# Side-chain edits in a minibinder against an actinomycete TetR/AcrR regulator

The binder covers a largely helical surface of a TetR/AcrR family transcriptional regulator from Actinomycetes. A short, proline-containing loop links a helix bearing tyrosine and arginines to another bearing hydrophobic and acidic side chains.

Target sequence: MAANPANQTLDESAEAEVSKGGRPRDPALDEVIIKATRRRLVLDGYSKMTLGDIAADAGVTRPTLYRRWPGKFELVVDALDYGFREQRNTYPNLNLDELPPLEAFTEAVRRLDPTYFNPDAMVLMGNFMGETIRTPGLMAILSEHAVEPRVNLLERTLANLQDRGAVKQGIDKSTIASMCFGSYFAAFLRADTDRAGLAEKVVQAIWPAIAVDPG

Starting binder, 92 residues: GLSDADIIAIANEALDGLDENPDIDDPDEHMLAALRWAIRQTRNAGSPVDLDKIYDVFAKRLKEKGDEKMLAKLRELAEKAYAEVLADDDDN

Predicted complex (target, then binder):
């Protein structure tokens, strides 16, 4: 039977079966808590948000949180991992290794957009950047769990295009990926409401410099 | 990967919570959550999981705090945490 874990986990029969403790781990409940955490990261930022508020938002008790996470920091790391994983799940079902080179590069640049799936992602990242001095470890976890997974996809795509003979061997893939990623931040900071085709415009500017045969 | 210092920090947080946080109503599940998280982060960073190393760090902290009841369960909890992390990874 293909059950809906969220509905069955939250109904009375699931809780009755786990009475007094030793509750089985339920991924759907983890997801509800993680989503509440992400909302608080946007609204309050790391320092001001509390596990009590997250529990209330998620409709769970504070003991339920502590049976699942050791603390706020670890929950936030999982919430960042969730954000990228969910974005990846929304990508078109395309094998970038099999696309024509320009199309593969363009799709990889589109996937760098932090707001690809979640329109509040720029605010979330901005709140992390604003707390760097107060909470030194936050930038490191943002980089590792939200930024590098996106940037690494483009770097790997460029490496594959080099292997296919479509992209020049002597390029600085890290700098190119950083420029592409940074373009979304620049658009946000400039309050540019006409972001249609930004990935294509970035590609048009960069592709002629890196392609073996730009056309 | 997680350094020894990172694992120690996770263990200390979990153990301090057991003593200080009245909202922790199931100490075994809380310790299991800390162990699962440490194991998962090691795997997410691409490092092989050394369960004995994680166990040894948590055990040392439990001995220092004199928590003989939790220490007696720790191996079982560590093995359970590892099995649970492996089962979750099969979905992605």
């Amino acid at each position: 039977m293909a059950a809906n874990p969220a509905n069955q986990t939250l109904d009375e029969s699931a809780e009755a079966e786990v009475s007094k403790g030793g509750r089985p781990r339920d991924p759907a409940l983890d997801e509800v808590i993680i989503k509440a955490t992400r909302r608080r990261l946007v609204l309050d930022g790391y320092s001001k948000m509390t596990l009590g508020d997250i529990a209330a938002d998620a409709g769970v008790t504070r003991p339920t949180l502590y049976r699942r996470w050791p603390g706020k920091f670890e929950l936030v790391v999982d919430a960042l991992d969730y954000g990228f994983r969910e974005q990846r799940n929304t990508y078109p079902n395309l094998n970038l290794d099999e696309l024509p080179p320009l199309e593969a590069f363009t799709e990889a640049v589109r996937r760098l957009d932090p707001t690809y799936f979640n329109p509040d992602a720029m605010v979330l990242m901005g709140n992390f950047m604003g707390e760097t001095i107060r909470t030194p470890g936050l930038m490191a976890i943002l980089s590792e769990h939200a930024v590098e997974p996106r940037v690494n996809l483009l770097e790997r795509t460029l490496a594959n295009l080099q292997d296919r003979g479509a992209v020049k061997q002597g390029i600085d893939k890290s700098t190119i990926a950083s420029m592409c990623f940074g373009s979304y931040f620049a658009a946000f900071l400039r309050a540019d409401t006409d972001r249609a085709g930004l990935a294509e415009k970035v590609v048009q500017a960069i592709w002629p410099a890196i392609a073996v045969d730009p056309g | 990967g997680l350094s020894d210092a990172d694992i120690i920090a996770i263990a200390n947080e979990a153990l301090d919570g057991l003593d200080e946080n009245p909202d922790i109503d199931d100490p075994d599940e809380h310790m299991l959550a800390a162990l699962r998280w440490a194991i998962r982060q090691t795997r997410n960073a691409g490092s092989p999981v050394d369960l004995d190393k994680i166990y040894d760090v948590f055990a040392k902290r439990l001995k220092e705090k004199g928590d003989e009841k939790m220490l007696a369960k720790l191996r079982e909890l560590a093995e359970k945490a590892y099995a649970e992390v492996l089962a979750d990874d099969d979905d992605n």

All structures and changes in binding here come from computation, with none measured experimentally. Each round edits the working design, the best variant so far, and is compared with it.

## Round 1: A34I

A34I is predicted to be strongly deleterious. Binder Ala34, in helix 2, rests against target Pro70, whereas the isoleucine variant has no reliable bound model. A larger, branched side chain probably cannot fit here.

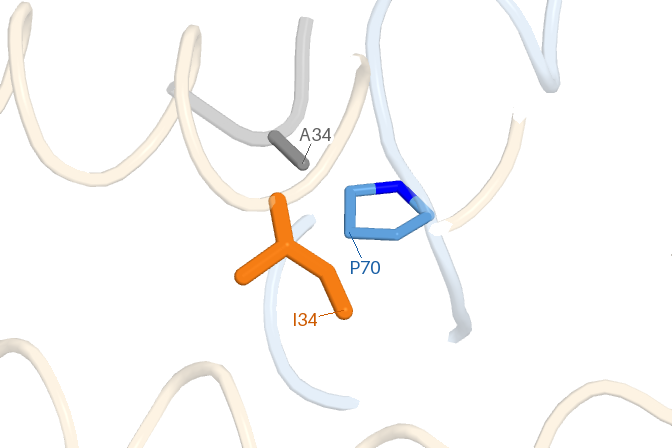
A34I beside target Pro70, with the old side chain gray, the new one orange and target residues blue. Dashes in these pictures mark polar contacts in a single prediction; the description keeps to bonds found in a majority of the models.

## Round 2: H30F

The prediction for H30F is severely deleterious. In helix 2, binder His30 touches target Tyr66 and Pro70 and hydrogen-bonds to the Tyr66 backbone. Phenylalanine keeps a ring but lacks the nitrogens for that bond, which may be why the variant cannot be placed with confidence.

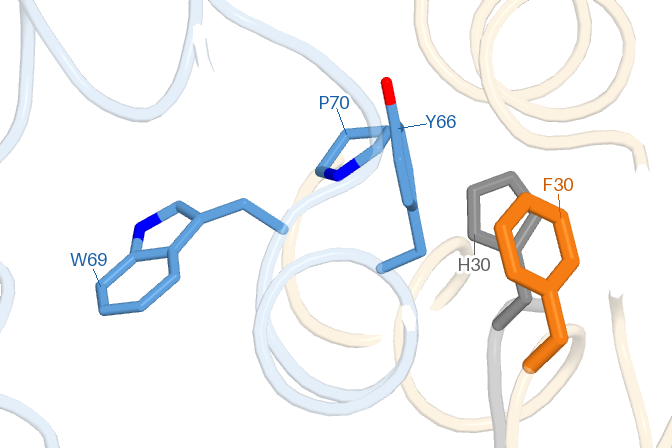
H30F laid onto the earlier pose, with target Tyr66, Trp69 and Pro70.

## Round 3: D26N

D26N is predicted to be beneficial and enters the working design. Binder loop residue Asp26 only grazes target Arg67, and asparagine makes no lasting contact, but the pose shifts. Binder Glu13 and Leu18 now meet target Phe73 and Pro70 respectively, and binder Glu29 forms a salt bridge with target Arg67. Binder Asp23 and Asp25 lose their hold on target Arg62 and Pro63. The benefit appears indirect.

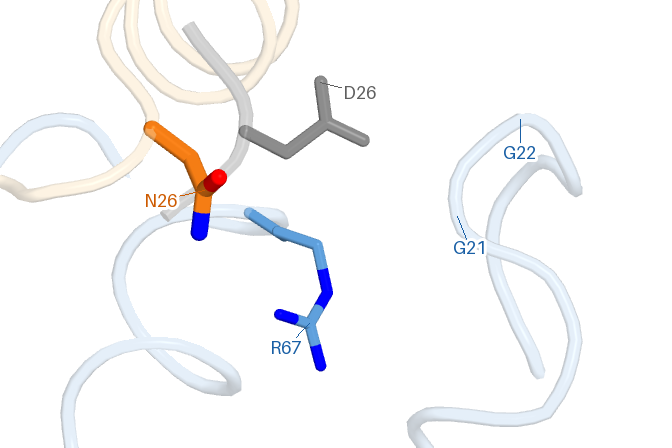
D26N with target Gly21, Gly22 and Arg67.

## Round 4: I24V

I24V has a beneficial predicted effect and is carried forward. At this binder loop position, both isoleucine and valine lie against target Tyr66. The smaller valine may fit the ring more comfortably, though the contacts do not distinguish them.

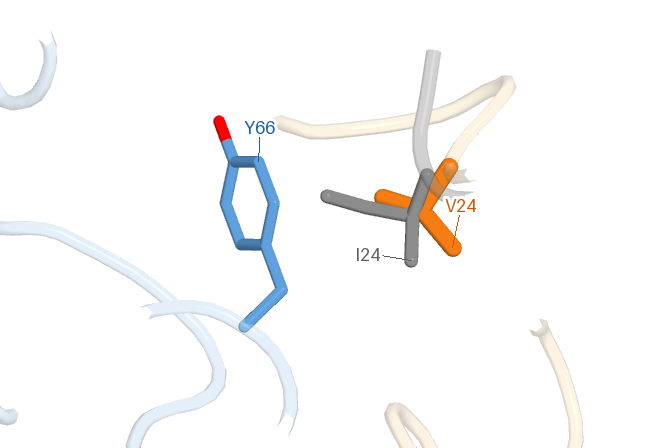
I24V beside target Tyr66.

## Round 5: W37R

W37R is predicted to be highly deleterious. From helix 2, binder Trp37 covers target Pro70, Glu74 and Val77, with hydrogen bonds to Asp78 and the Glu74 backbone. Arginine yields no dependable complex despite the nearby acids, suggesting that charge cannot replace the broad indole ring.

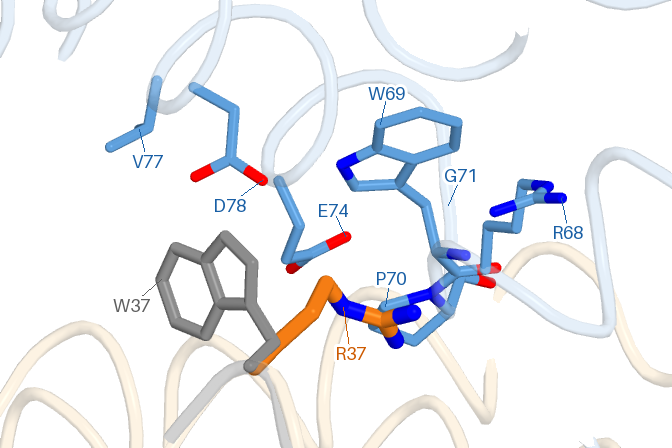
W37R laid onto the earlier pose, with target residues including Pro70, Glu74, Val77 and Asp78.

## Round 6: N21D

For N21D, the predicted effect is strongly deleterious. Binder loop residue Asn21 sits against target Tyr66 and hydrogen-bonds to it and to the Pro70 backbone. With aspartate, the binding mode becomes uncertain. Losing the amide's hydrogen-bond donor and putting a charge near a backbone carbonyl are plausible causes.

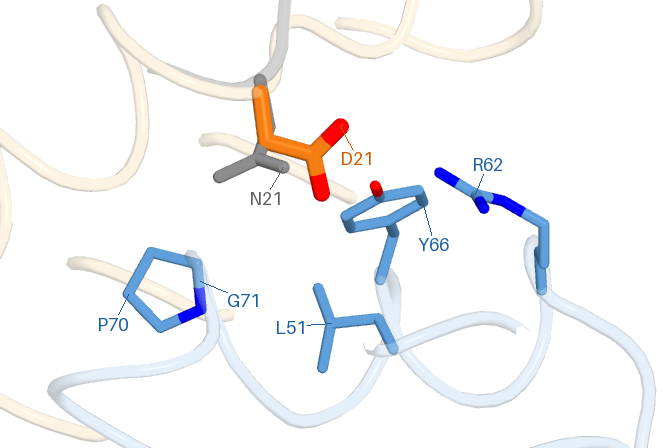
N21D laid onto the earlier pose, with target residues including Tyr66, Pro70 and Gly71.

## Round 7: R36P

R36P is predicted to be severely deleterious. Binder Arg36 hydrogen-bonds to the backbone of target Arg67, although it lies near the like-charged target Arg25. Proline cannot make that bond and probably distorts helix 2, and no convincing complex emerges.

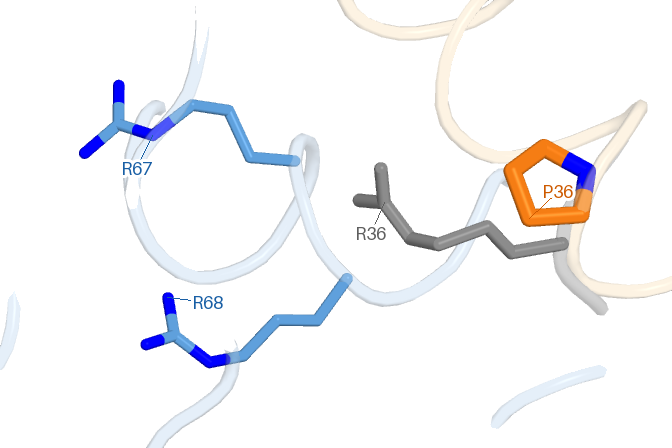
R36P with target Arg67 and Arg68.

## Round 8: E29T

With E29T, the prediction is highly deleterious. Binder Glu29, in helix 2, lies along target Arg67, while the threonine variant has no trustworthy placement. Short, uncharged and less suited to helices, threonine may be a poor partner for the arginine.

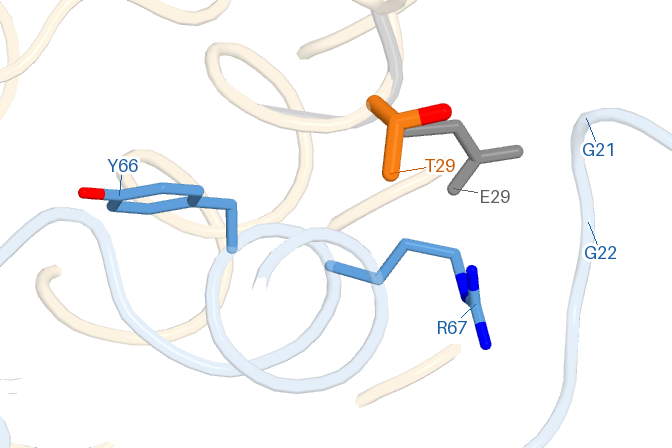
E29T laid onto the earlier pose, with target Gly21, Gly22, Tyr66 and Arg67.

## Round 9: E13R and N44R

Together, E13R and N44R are predicted to be beneficial, and both join the working design. In helix 1, binder Arg13 retains glutamate's contact with target Phe73 and adds packing and a salt bridge with Glu74. In helix 2, binder Asn44 hardly reaches target Asp81, whereas arginine pairs with both Asp78 and Asp81, despite target Arg85 nearby. Both edits complement the acidic surface, and their contributions cannot be separated.

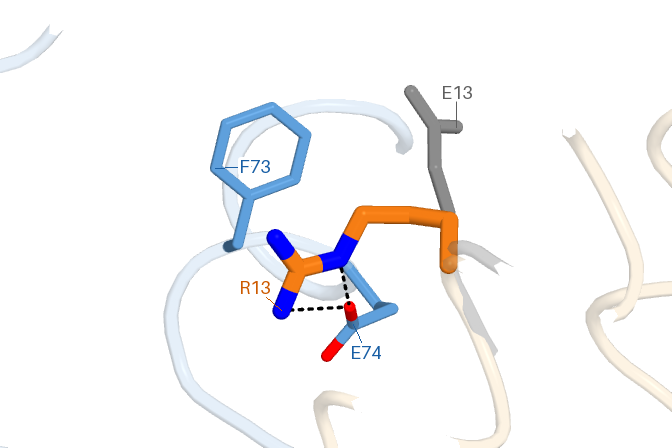
E13R with target Phe73 and Glu74.

## Round 10: E29Y and R36E

The helix 2 pair E29Y and R36E is predicted to be deleterious. Binder Tyr29 still leans on target Arg67 but lacks glutamate's salt bridge, and binder Glu36 gives up arginine's hydrogen bond to that residue's backbone. Binder Arg13 also loses its packing against target Glu74. A looser grip around Arg67 may explain the result, with either edit contributing.

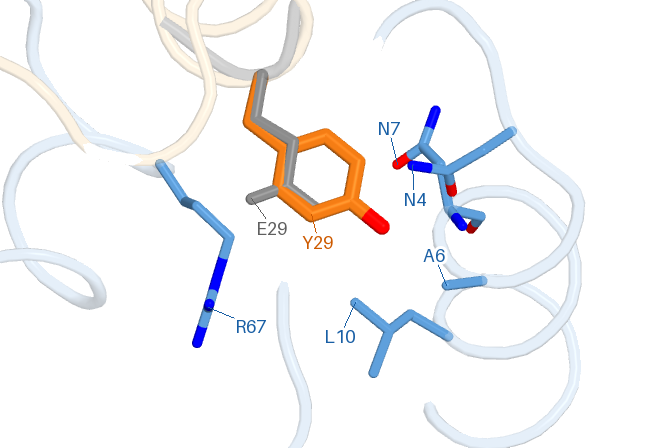
E29Y, with the old binder laid onto the new pose, near target Asn4, Ala6, Asn7, Leu10 and Arg67.

## Round 11: N21V and V24I

Combining N21V and V24I is predicted to be strongly deleterious. Binder Val21 touches target Tyr66 but makes none of asparagine's hydrogen bonds, and binder Ile24 only brushes that ring. The salt bridge from binder Glu29 to target Arg67 also disappears. V24I undoes round 4, so both loop edits probably carry a cost.

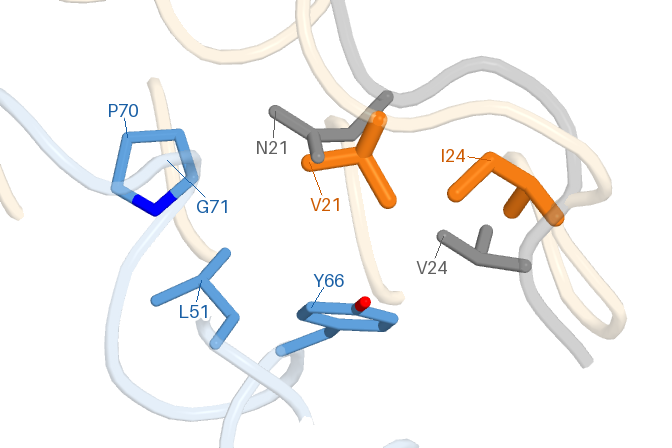
N21V and V24I with target Leu51, Tyr66, Pro70 and Gly71.

## Round 12: N26D

N26D is predicted to be neutral, and the working design keeps Asn26. Neither loop side chain holds a target contact, though the edit costs binder Glu29 its salt bridge with target Arg67. The contacts do not explain why reversing round 3 matters so little; the edits adopted since may compensate.

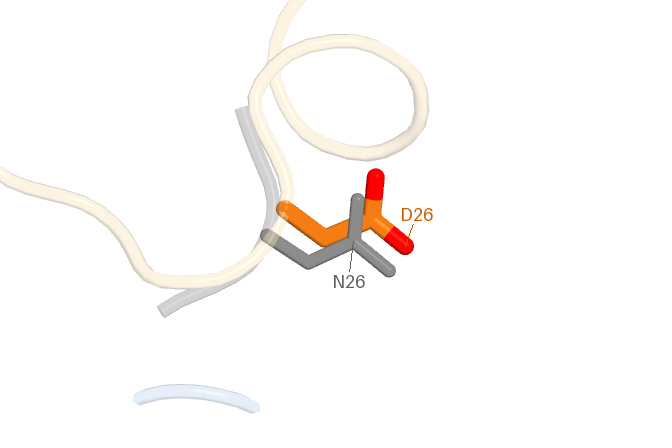
N26D, with no target residue close enough to draw.

## Round 13: G17W and V24Y

G17W with V24Y gives a severely deleterious prediction. Binder Gly17, in helix 1, skims target Pro70, Gly71 and Glu74, while binder Val24 meets target Tyr66. The double variant has no reliable bound arrangement. Either large ring could crowd the interface.

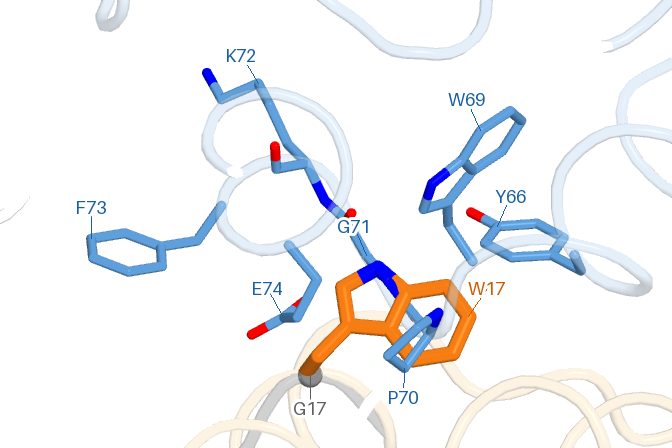
G17W laid onto the earlier pose, with target residues including Pro70, Gly71 and Glu74.

## Round 14: D6Q

The predicted effect of D6Q is neutral, and it is not retained. Neither side chain at this helix 1 position engages the target steadily, which fits the outcome. Binder Arg13 loses packing against target Glu74 without evident cost.

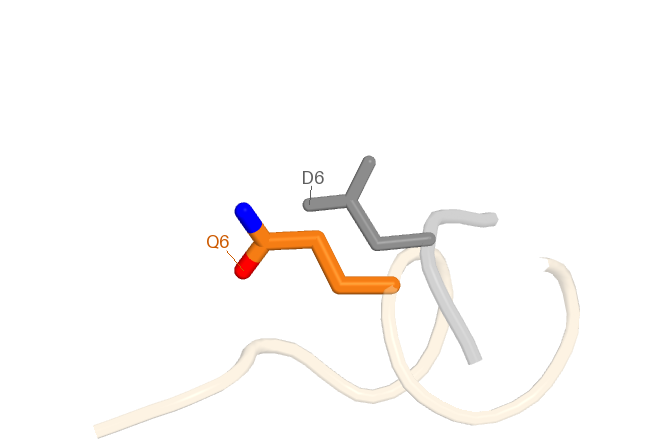
D6Q, with no target residue near enough to show.

## Round 15: E29D and H30F

E29D plus H30F is predicted to be highly deleterious. In the working design, binder Glu29 pairs with target Arg67, and binder His30 contacts target Tyr66 and Pro70, now hydrogen-bonding to the Pro70 backbone. The variant cannot be positioned reliably. Given round 2, H30F could account for this, leaving the effect of the shorter acid unknown.

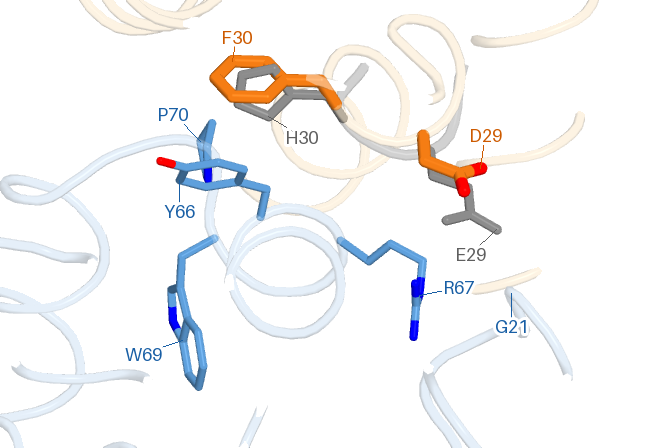
H30F and E29D with target residues including Tyr66, Arg67 and Pro70.

## Round 16: H30R

H30R is predicted to be strongly deleterious. Binder Arg30 preserves the hydrogen bond to the target Pro70 backbone but loses histidine's packing against Tyr66 and Pro70. Binder Asn21 gains contact with target Gly71 while losing its hydrogen bonds, and binder Val24 leaves target Tyr66. Alongside H30F, this suggests that the position needs both a compact ring and hydrogen bonding.

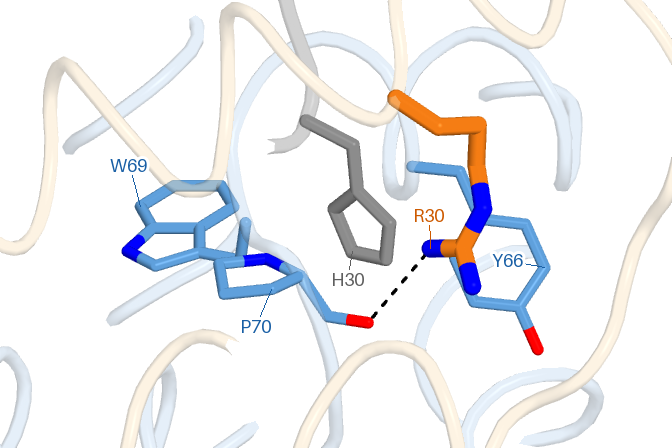
H30R with target Tyr66, Trp69 and Pro70.

## Round 17: L18D and D25S

For L18D and D25S together, the prediction is severely deleterious. Binder Leu18, in helix 1, rests on target Pro70, while binder loop residue Asp25 scarcely meets target Pro63. No credible complex results. Putting a charge against the nonpolar proline seems the likelier cause, but neither edit is tested alone.

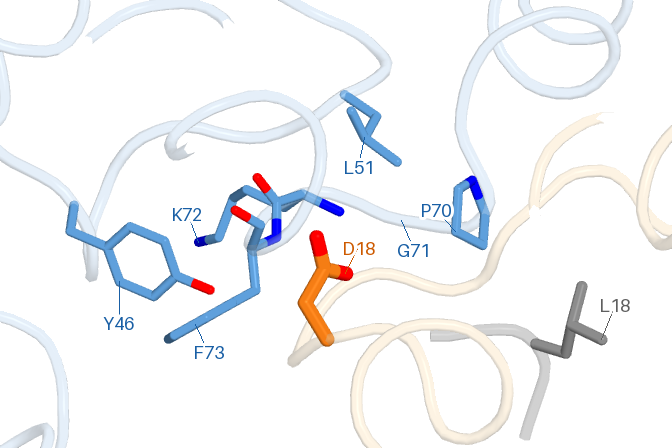
L18D laid onto the earlier pose, with target residues including Leu51, Pro70 and Phe73.

## The design with E13R, I24V, D26N and N44R

The best variant overall is the working design from round 9. Its modelled interface is confident, and its four edits together are predicted to be strongly beneficial relative to the start.

Final sequence: GLSDADIIAIANRALDGLDENPDVDNPDEHMLAALRWAIRQTRRAGSPVDLDKIYDVFAKRLKEKGDEKMLAKLRELAEKAYAEVLADDDDN

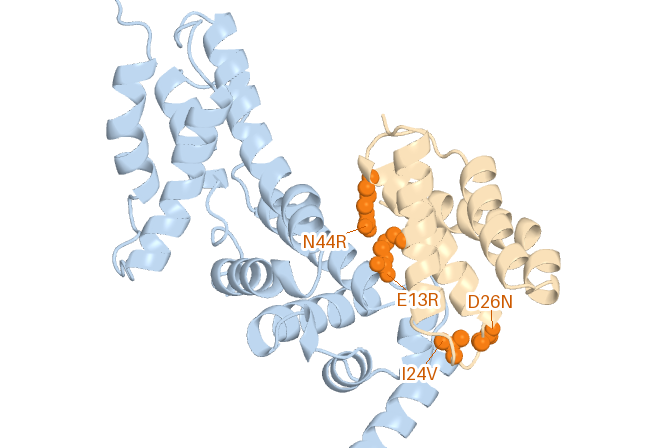
The final complex, with the target pale blue, the binder pale orange and side chains that differ from the start as orange spheres.

## What this target wants from a binder

The predictions favor a close fit around target Tyr66 and Pro70. The binder supplies an amide at Asn21, a hydrogen-bonding ring at His30, a small side chain at Ala34 and modest hydrophobic groups at Leu18 and Val24. Its Trp37 extends this core to target Val77 and Asp78.

Around the core, they favor binder Arg13 and Arg44, tested only together, facing target Glu74, Asp78 and Asp81. Target Arg67 is best served by binder Glu29 along its side chain and binder Arg36 at its backbone.

The predictions argue against added bulk at binder position 34, large rings at 17 and 24 together, proline at 36, new charges in the core, and replacements that keep only the packing or only the hydrogen bonding of a residue that provides both.